# Supplementary Note: Sequence Changes in a Helical Minibinder Against a Pyridoxamine 5'-Phosphate Oxidase Family Protein

## Sequences and site

The target is a pyridoxamine 5'-phosphate oxidase family protein from Micrococcales; the sequence used may be a single domain of it. The binder is a 66-residue minibinder.

Target sequence: MSGVPGTELADAMDGYAFAYLMTVTDAGEAHAVAVQPRLSAGVLQIDAVGSRSRGNIGAHPQVSLVWPPADFDGYSLIVNGTAQPDDQPGIIVTPTRAVLHRPHEHEGESATGCGSDCVPLSLE

Starting binder sequence: MSESEKRAKRILESLAKQVSEQHGGNLAFYRAVFRAAIMFFLPDDPEARRAARKLMKEYLDELAAN

Modelled complex:
Amino acid sequence: MSGVPGTELADAMDGYAFAYLMTVTDAGEAHAVAVQPRLSAGVLQIDAVGSRSRGNIGAHPQVSLVWPPADFDGYSLIVNGTAQPDDQPGIIVTPTRAVLHRPHEHEGESATGCGSDCVPLSLE
Amino acid sequence: MSESEKRAKRILESLAKQVSEQHGGNLAFYRAVFRAAIMFFLPDDPEARRAARKLMKEYLDELAAN
Repeated sequence: MSGVPGTELADAMDGYAFAYLMTVTDAGEAHAVAVQPRLSAGVLQIDAVGSRSRGNIGAHPQVSLVWPPADFDGYSLIVNGTAQPDDQPGIIVTPTRAVLHRPHEHEGESATGCGSDCVPLSLE
Repeated sequence: MSESEKRAKRILESLAKQVSEQHGGNLAFYRAVFRAAIMFFLPDDPEARRAARKLMKEYLDELAAN
């Protein structure tokens, strides 16, 4: 896992306004909340989350962040990672994988689930 | 409905409600969340991923028609 800031991830994030933080409940259900992550020294900082998200992260630290595109046909930025509490009410997320993803209207219906429009980003 | 399909449906429906409650119905937001959820929650279940993609398409088509 890289502790060095990722230039590719930083550049990609500039194109987006906000992200959804997705966490897992003890029942295995999905939970999503809108957040404003900031990348610093290779980790994503989120200044505040509610008690539900903090509880979920405490039990299930694997999380996903998705920045939706402004235009329907644009790329989403998706970062999977490991979350931990920071100074209350903040959290940090250490990225483990980052991709830009856009479904093919023509070819994006492949069985792979990612299609040919999945662009991995270096976290180094 | 298979267990994989039930799991996919439960995940997508829950996320649709939460996106709607936070920002309303921008189709790009729903699709981005659904695609990320398929990758994050269903990585080892190809049948569930296929079911989720079908449900995603159906849901987005329904929203666009309204």

The structures here are computed, and every effect reported is likewise a model's estimate of the interface, not a measurement.

The target site is mostly β-strand surface edged by loops. Its strands offer nonpolar side chains, including Met22, Val24, Val66 and Ile78, along with exposed backbone at Ala30, Ala32 and Ala34. The loops add Phe18, Pro68, Phe72 and Pro103, and charge at Asp73 and Glu109.

Two binder helices cover most of this surface. From helix 1, Ser14, Gln18 and Gln22 hydrogen-bond to target backbone, while Leu15 meets Met22 and Ala30. Helix 2 supplies a largely nonpolar face, from Leu27 to Phe41.

Each step below alters the template, meaning the best design so far.

## Step 1: p.Val33Arg

Val33 lies on binder helix 2, and this change gives it a long, positively charged side chain. The modelled interaction gets much weaker, and the template stays as it was. In the template, Val33 rests against target Tyr20. The model cannot place Arg33 reliably, so its new contacts cannot be read. A likely reason is that a charged group is costly where a small nonpolar one was buried.

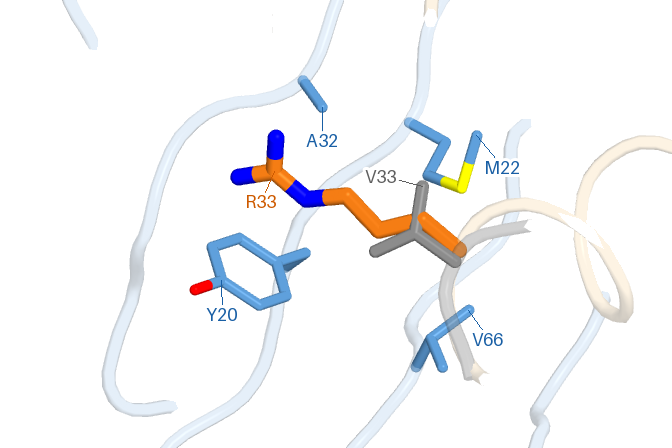
Close-up of p.Val33Arg, with the old side chain in gray, the new one in orange, and target residues Tyr20, Met22, Ala32 and Val66 in blue. The close-ups each come from a single predicted structure, whose polar contacts are dashed; the text counts only contacts that most of the models share.

## Step 2: p.Leu15Val and p.Phe40Asn

One change shortens a nonpolar side chain on helix 1; the other swaps an aromatic ring on helix 2 for a small polar group. Together they score far below the template, which is kept. Leu15 had touched target Met22 and Ala30, and Phe40 had covered Val24, Gln62, Val63 and Ser64. Neither replacement is placed with confidence. Lost nonpolar surface may contribute, but the pair does not show which change matters more.

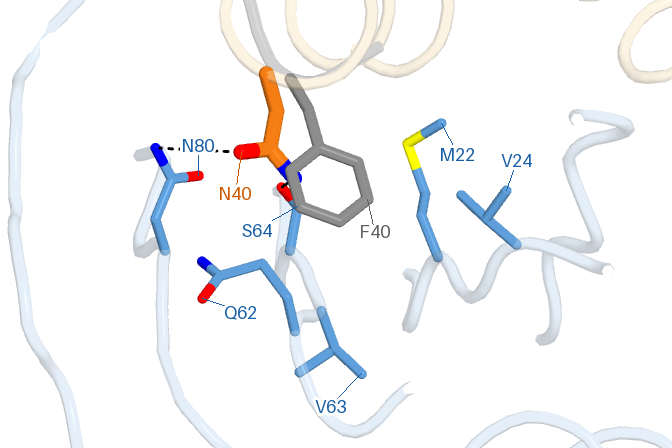
Close-up of p.Phe40Asn beside target residues Met22, Val24, Gln62, Val63, Ser64 and Asn80.

## Step 3: p.Gln22Asn and p.Phe40Met

Here Gln22 on helix 1 loses one methylene, and Phe40 becomes a flexible, nonaromatic Met. The pair is computed to be strongly unfavorable, so the template is unchanged. The Gln22 side chain had hydrogen-bonded to the backbone of target Ala32 and Ala34 and lain against Val33. Asn is shorter and may not reach as well, but with both new residues poorly placed by the model, this remains a guess, and the effects cannot be separated.

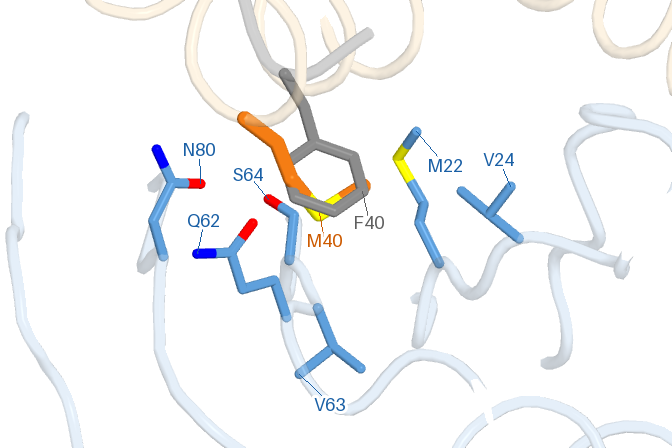
Close-up of p.Phe40Met beside target residues Met22, Val24, Gln62, Val63, Ser64 and Asn80.

## Step 4: p.Arg31Leu and p.Phe40Tyr

Arg31, on helix 2, becomes nonpolar, while Phe40 keeps its ring and gains a hydroxyl. The modelled interaction is essentially level with the template's, and neither change is carried forward. Leu31 still meets target Phe72 but loses Pro103. Tyr40 keeps all of Phe40's contacts, adds Met22 and Thr23, and hydrogen-bonds to the backbone of Gln62. Elsewhere, binder Ala28 loses Phe72. Gains and losses may roughly offset each other.

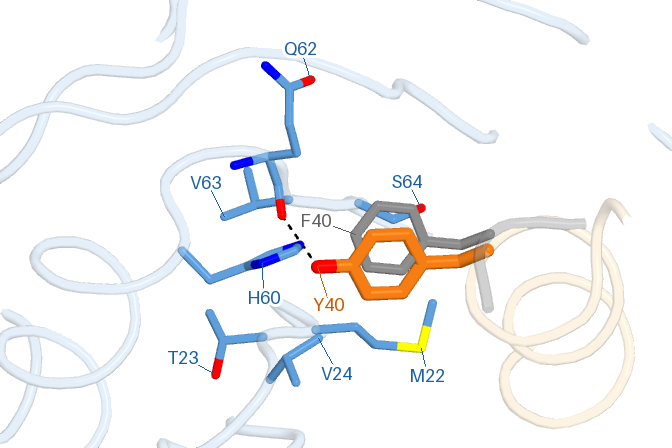
Close-up of p.Phe40Tyr beside target residues Met22, Thr23, Val24, His60, Gln62, Val63 and Ser64.

## Step 5: p.Leu15Ile and p.Leu27Lys

The first change rearranges a nonpolar side chain on helix 1, and the second puts a positive charge near the start of helix 2. The combination scores below the template, which stands. Ile15 still touches target Ala30 but no longer Met22. Lys27 remains against Phe72, as Leu27 was. The lost Met22 contact could explain part of the drop, and so could charge beside an aromatic ring; the pair leaves this open.

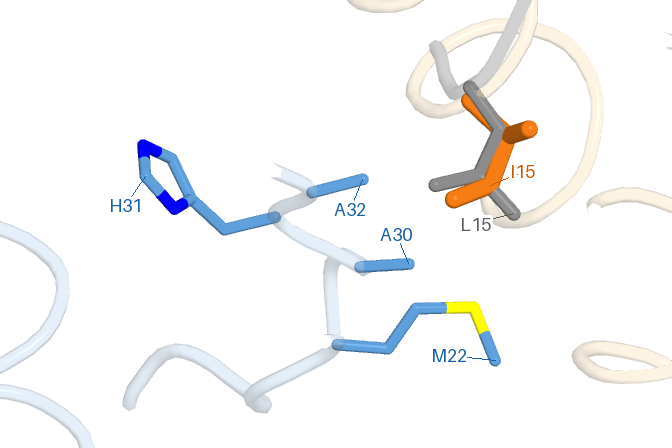
Close-up of p.Leu15Ile beside target residues Met22, Ala30, His31 and Ala32.

## Step 6: p.Arg10Ala

This change cuts a long, charged side chain on helix 1 down to a methyl group. The modelled interaction hardly moves, and Arg10 stays in the template. In this template Arg10 makes only marginal contact with target Glu29, and Ala10 makes no steady contact at all. Probably there was little here to lose, despite the opposite charges.

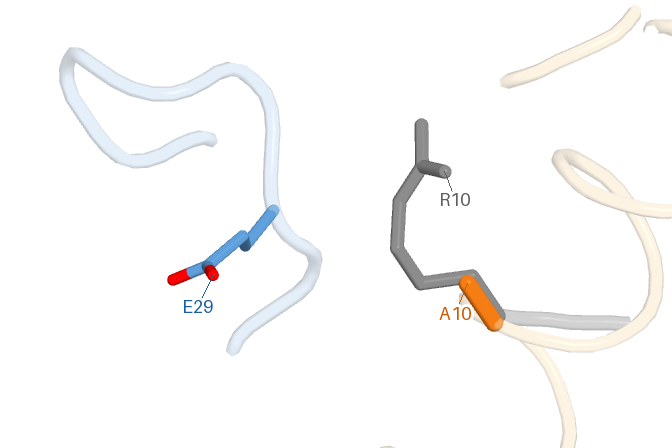
Close-up of p.Arg10Ala beside target residue Glu29.

## Step 7: p.Ala28Val

Near the start of helix 2, a small nonpolar residue becomes a somewhat larger one. The modelled interaction gets plainly stronger, and Val28 enters the template. Ala28 had met only target Phe72; Val28 keeps that contact and adds Pro69. The extra nonpolar surface likely suits this loop.

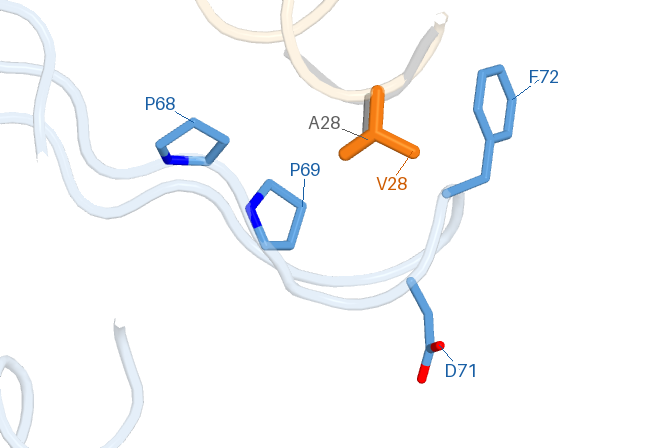
Close-up of p.Ala28Val beside target residues Pro68, Pro69, Asp71 and Phe72.

## Step 8: p.Val28Met

The same position now receives a longer, more flexible nonpolar side chain. It is computed to be unfavorable relative to Val28, which is retained. Met28 still touches target Phe72, but its other contacts move from Pro69 to Ala70 and Asp71. Additional length therefore does not help here, perhaps because some of it lies beside a charged residue.

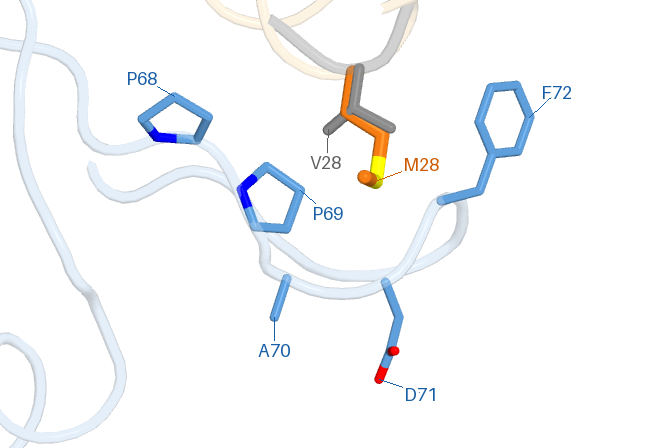
Close-up of p.Val28Met beside target residues Pro68, Pro69, Ala70, Asp71 and Phe72.

## Step 9: p.Phe41Gln

Phe41, toward the end of helix 2, gives way to a polar, nonaromatic residue. The design falls far below the template, and Phe41 remains. Phe41 had spanned target Met22, Thr23, Val24 and Ala30, whereas Gln41 keeps only Ala30. Binder Leu15, Val33 and Ala36 all pick up Met22, though Ala36 loses Ile78. A polar side chain is probably a poor substitute on this nonpolar patch.

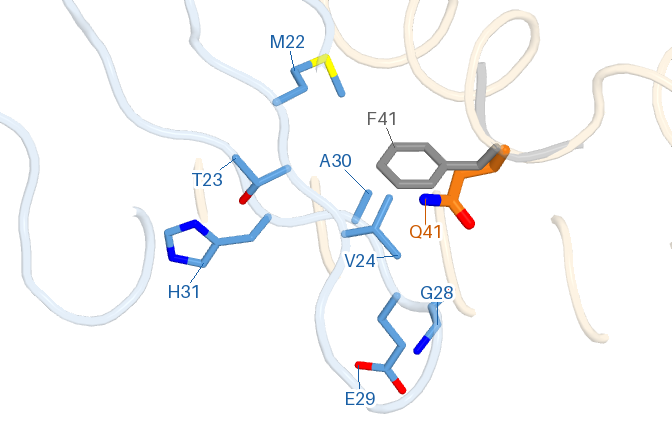
Close-up of p.Phe41Gln beside target residues Met22, Thr23, Val24, Gly28, Glu29, Ala30 and His31.

## Step 10: p.Gly25Asn and p.Phe29Tyr

Gly25 sits in the loop between the first two helices, and Phe29 is on helix 2. The pair is computed to be favorable by a plain margin, and both changes join the template. Residue 25 has no steady target contact before or after. Tyr29 meets the same target residues as Phe29 did: Phe18, Tyr20 and Pro68. The contacts do not explain the gain, nor do they show which change brings it.

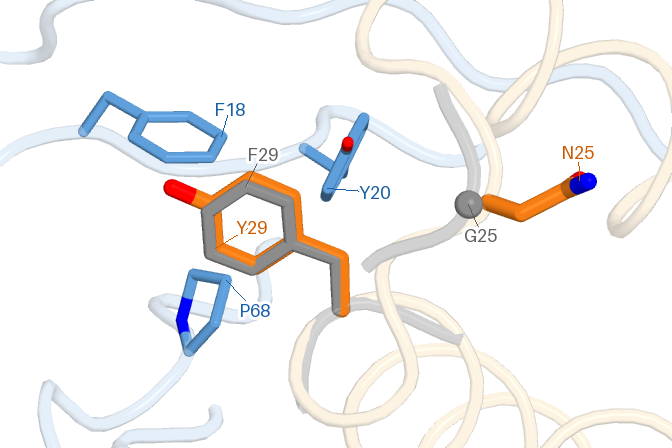
Close-up of p.Phe29Tyr and p.Gly25Asn beside target residues Phe18, Tyr20 and Pro68.

## Step 11: p.Ala36Tyr and p.Met39Asn

On helix 2, a small residue becomes a large aromatic one, and a nonpolar residue becomes polar. The modelled interaction weakens greatly, leaving the template as it was. Tyr36 keeps target Val66 and Ile78, adds Met22 and Ser64, and hydrogen-bonds to Ser64 and Asn80. Asn39, by contrast, loses both Ile78 and His101. More contacts at one position evidently do not guarantee a better prediction; the loss of nonpolar contact at 39 may weigh more, although the two are not isolated.

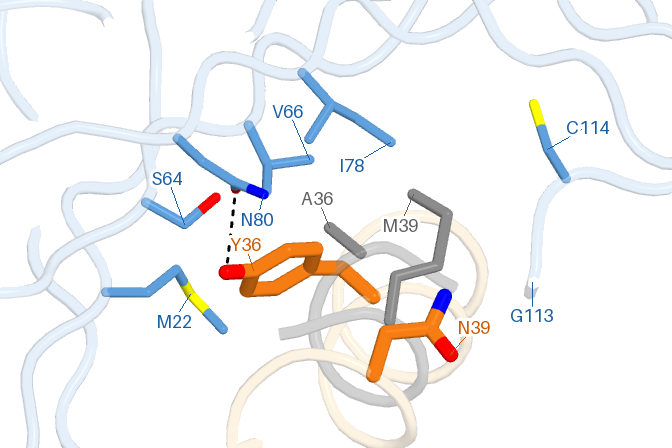
Close-up of p.Ala36Tyr and p.Met39Asn beside target residues Met22, Ser64, Val66, Ile78, Asn80, Gly113 and Cys114.

## Step 12: p.Phe41Met

Position 41 is revisited, this time with a flexible nonpolar side chain in place of the ring. The result is about even with the template, and Phe41 stays. Met41 keeps target Val24 and Ala30 but gives up Met22 and Thr23. Binder Ala37 and Phe40 now reach Met22, and Phe40 also reaches Val24. Staying nonpolar seems to be enough to hold the prediction steady here.

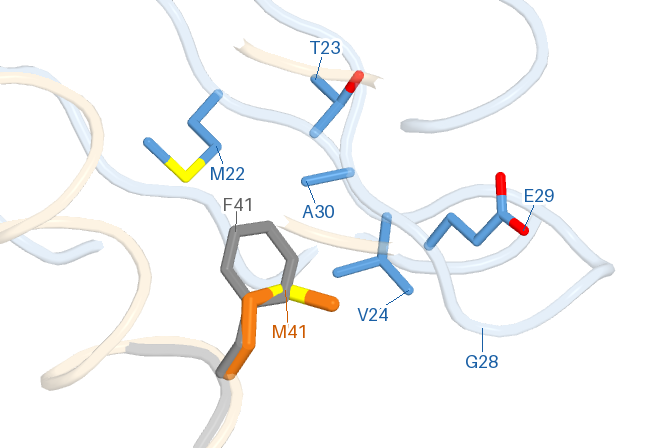
Close-up of p.Phe41Met beside target residues Met22, Thr23, Val24, Gly28, Glu29 and Ala30.

## Step 13: p.Leu15Asn and p.Gln18Thr

Both changes fall on helix 1: a nonpolar residue turns polar, and a long amide side chain becomes a short hydroxyl one. They score far below the template and are dropped. Asn15 has only slight contact with target Met22 and Ala30. Thr18 touches Ala32 but loses Gln18's hydrogen bonds to the backbone of Ala30 and Ala32, along with its contact to His31. Losing both nonpolar contact and hydrogen bonding plausibly hurts, in unknown proportion.

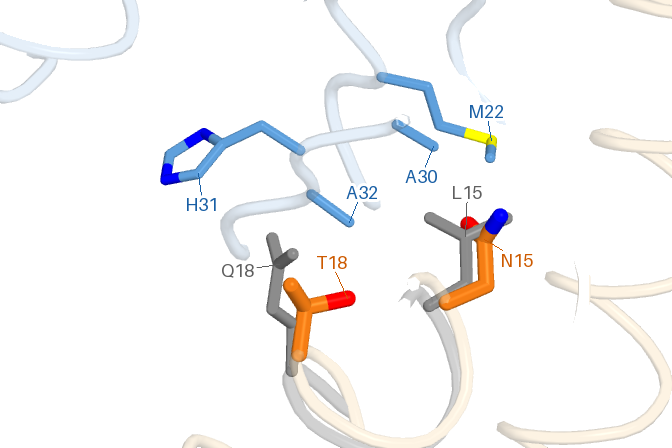
Close-up of p.Gln18Thr and p.Leu15Asn beside target residues Met22, Ala30, His31 and Ala32.

## Step 14: p.Arg31Tyr and p.Ala32Leu

These neighbors on helix 2 change together, one losing its charge and the other gaining bulk. The modelled interaction becomes far weaker, so Arg31 and Ala32 are kept. Arg31 had touched target Phe72 and Pro103 and formed a salt bridge with Asp73; Ala32 had met Pro68. Neither new side chain is reliably positioned. Excess size at 32 is one possible cause, and loss of the positive charge at 31 another.

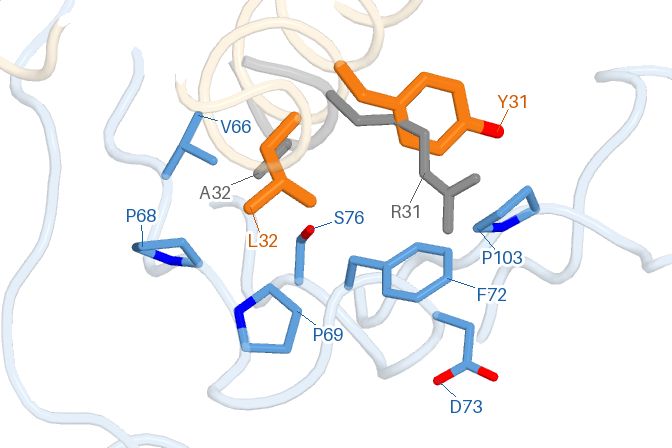
Close-up of p.Ala32Leu and p.Arg31Tyr beside target residues Val66, Pro68, Pro69, Phe72, Asp73, Ser76 and Pro103.

## Step 15: p.Phe40Ala and p.Arg49Tyr

Phe40 shrinks to a methyl group, and Arg49, on helix 3, becomes a neutral aromatic residue. The pair is computed to be unfavorable, and the template holds. Ala40 leaves only faint contact with target Ser64 and Asn80, where Phe40 had covered Gln62, Val63 and Ser64. Tyr49 loses the salt bridge to Glu109 but hydrogen-bonds to the backbone of Ser110 and touches Ala111. The missing ring is a plausible contributor, though not an isolated one.

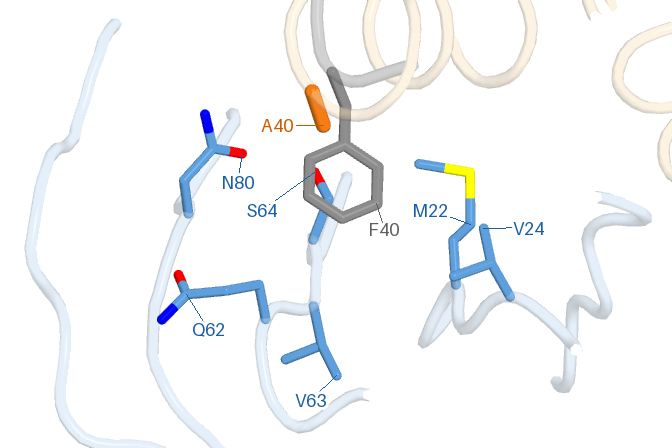
Close-up of p.Phe40Ala beside target residues Met22, Val24, Gln62, Val63, Ser64 and Asn80.

## Step 16: p.Ala32Thr and p.Ala37Glu

Two small residues on helix 2 become a hydroxyl-bearing one and an acidic one. The design drops far below the template, and both Ala residues remain. Thr32 keeps target Pro68 and adds Val66, while Glu37 lies only loosely near Met22 and Ala30. Binder Arg10 gains a salt bridge with Glu29, yet Ser14 loses its hydrogen bond to the backbone of Ala30. A negative charge beside nonpolar Met22 may be part of the problem.

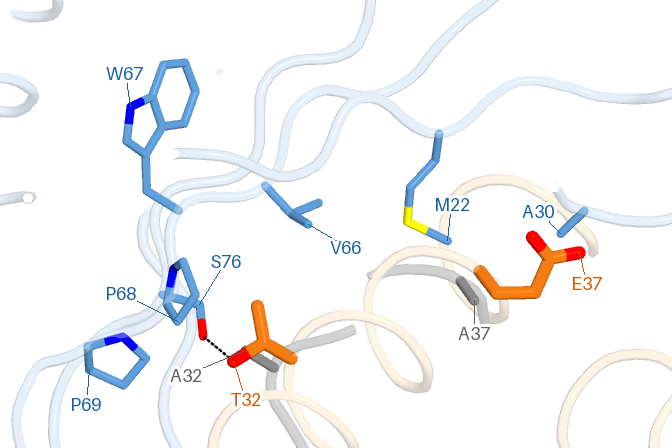
Close-up of p.Ala32Thr and p.Ala37Glu beside target residues Met22, Ala30, Val66, Trp67, Pro68, Pro69 and Ser76.

## Step 17: p.Ala32Pro and p.Ala37Ser

The same two positions now take Pro and Ser. Again the modelled interaction is much weaker, and the template does not change. Ala32 had met target Pro68, and Ala37 had been only marginally near Met22; neither replacement has a dependable placement. Proline tends to disrupt a helix when placed within it, which may account for much of the loss, though Ser37 is not tested alone.

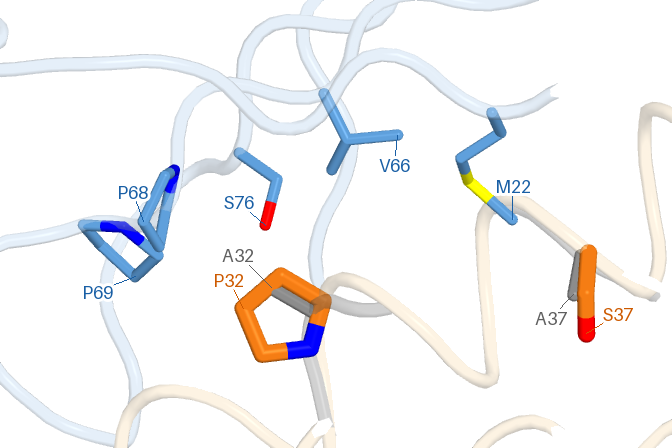
Close-up of p.Ala32Pro and p.Ala37Ser beside target residues Met22, Val66, Pro68, Pro69 and Ser76.

## Step 18: p.Met39Ile and p.Leu42Phe

Met39, on helix 2, becomes a branched nonpolar residue, and Leu42, in the loop that follows, becomes aromatic. The new design scores plainly above the template, and both changes are adopted. Ile39 keeps target His101 but loses Ile78, and residue 42 has no steady contact either way. Elsewhere, binder Arg10 forms a salt bridge with Glu29, and Arg7 hydrogen-bonds to the backbone of Gly28. Those charged and polar contacts may help, but the link to either change is unclear.

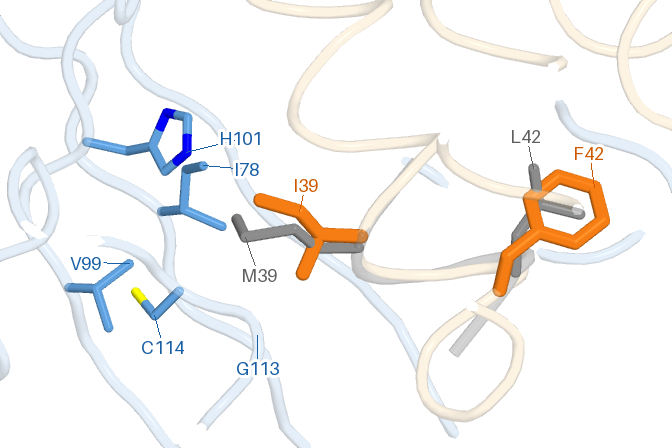
Close-up of p.Met39Ile and p.Leu42Phe beside target residues Ile78, Val99, His101, Gly113 and Cys114.

## Step 19: p.Ala37Gly and p.Arg53Glu

One change removes a methyl group from helix 2, and the other reverses a charge on helix 3. The modelled interaction gets weaker, and the template is retained. Gly37 loses most of Ala37's contact with target Met22. Glu53 gives up the salt bridge to Glu109 and only grazes Thr112. Two negative charges near each other would be expected to repel, but Gly37 could contribute as well.

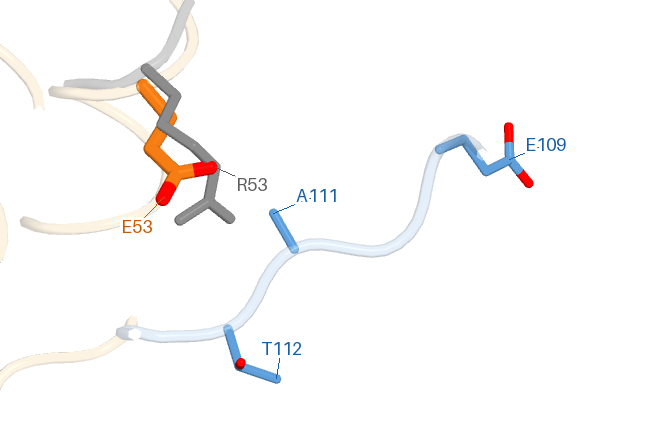
Close-up of p.Arg53Glu beside target residues Glu109, Ala111 and Thr112.

## Final design

The best design is the one reached at step 18. It carries p.Gly25Asn, p.Ala28Val, p.Phe29Tyr, p.Met39Ile and p.Leu42Phe, and its predicted interaction is far stronger than the starting design's.

Final binder sequence: MSESEKRAKRILESLAKQVSEQHGNNLVYYRAVFRAAIIFFFPDDPEARRAARKLMKEYLDELAAN

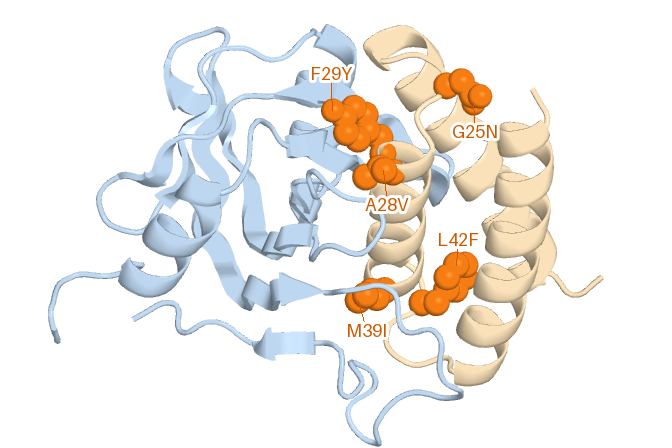
The whole final complex, with the target in pale blue, the binder in pale orange, and the side chains that differ from the start as orange spheres.

## What this target wants from a binder

The predictions favor a nonpolar helix 2 face against the target's strands. Position 41 is the clearest case: Phe and Met score alike, while Gln is much worse. Position 33 favors Val over Arg. At position 40 an aromatic ring looks best, since Tyr holds level while Asn, Met and Ala accompany losses, though always alongside a second change.

Size matters near the Pro68 to Phe72 loop. Val28 is favored over both the smaller Ala and the longer Met. Ala32 is best left alone: Leu, Thr and Pro all coincide with large losses, each in a pair. Ala37 likewise has no successful replacement among Glu, Ser and Gly, with the same caveat.

On helix 1, the predictions favor keeping Leu15 for Met22 and Ala30, and Gln18 and Gln22 for hydrogen bonds to the strand backbone. Support for each comes only from paired changes.

Positive charge suits the acidic edge. Arg49 and Arg53 both pair with Glu109 in the final model, and replacing either accompanies a loss. Arg10 mattered little when tested early, but it later pairs with Glu29, so its present value is untested.

The gains with Asn25 and Tyr29, and with Ile39 and Phe42, are best treated as pairs. What to avoid is clearer: charged or polar side chains on the nonpolar helix 2 face, proline within that helix, and negative charge near Glu109.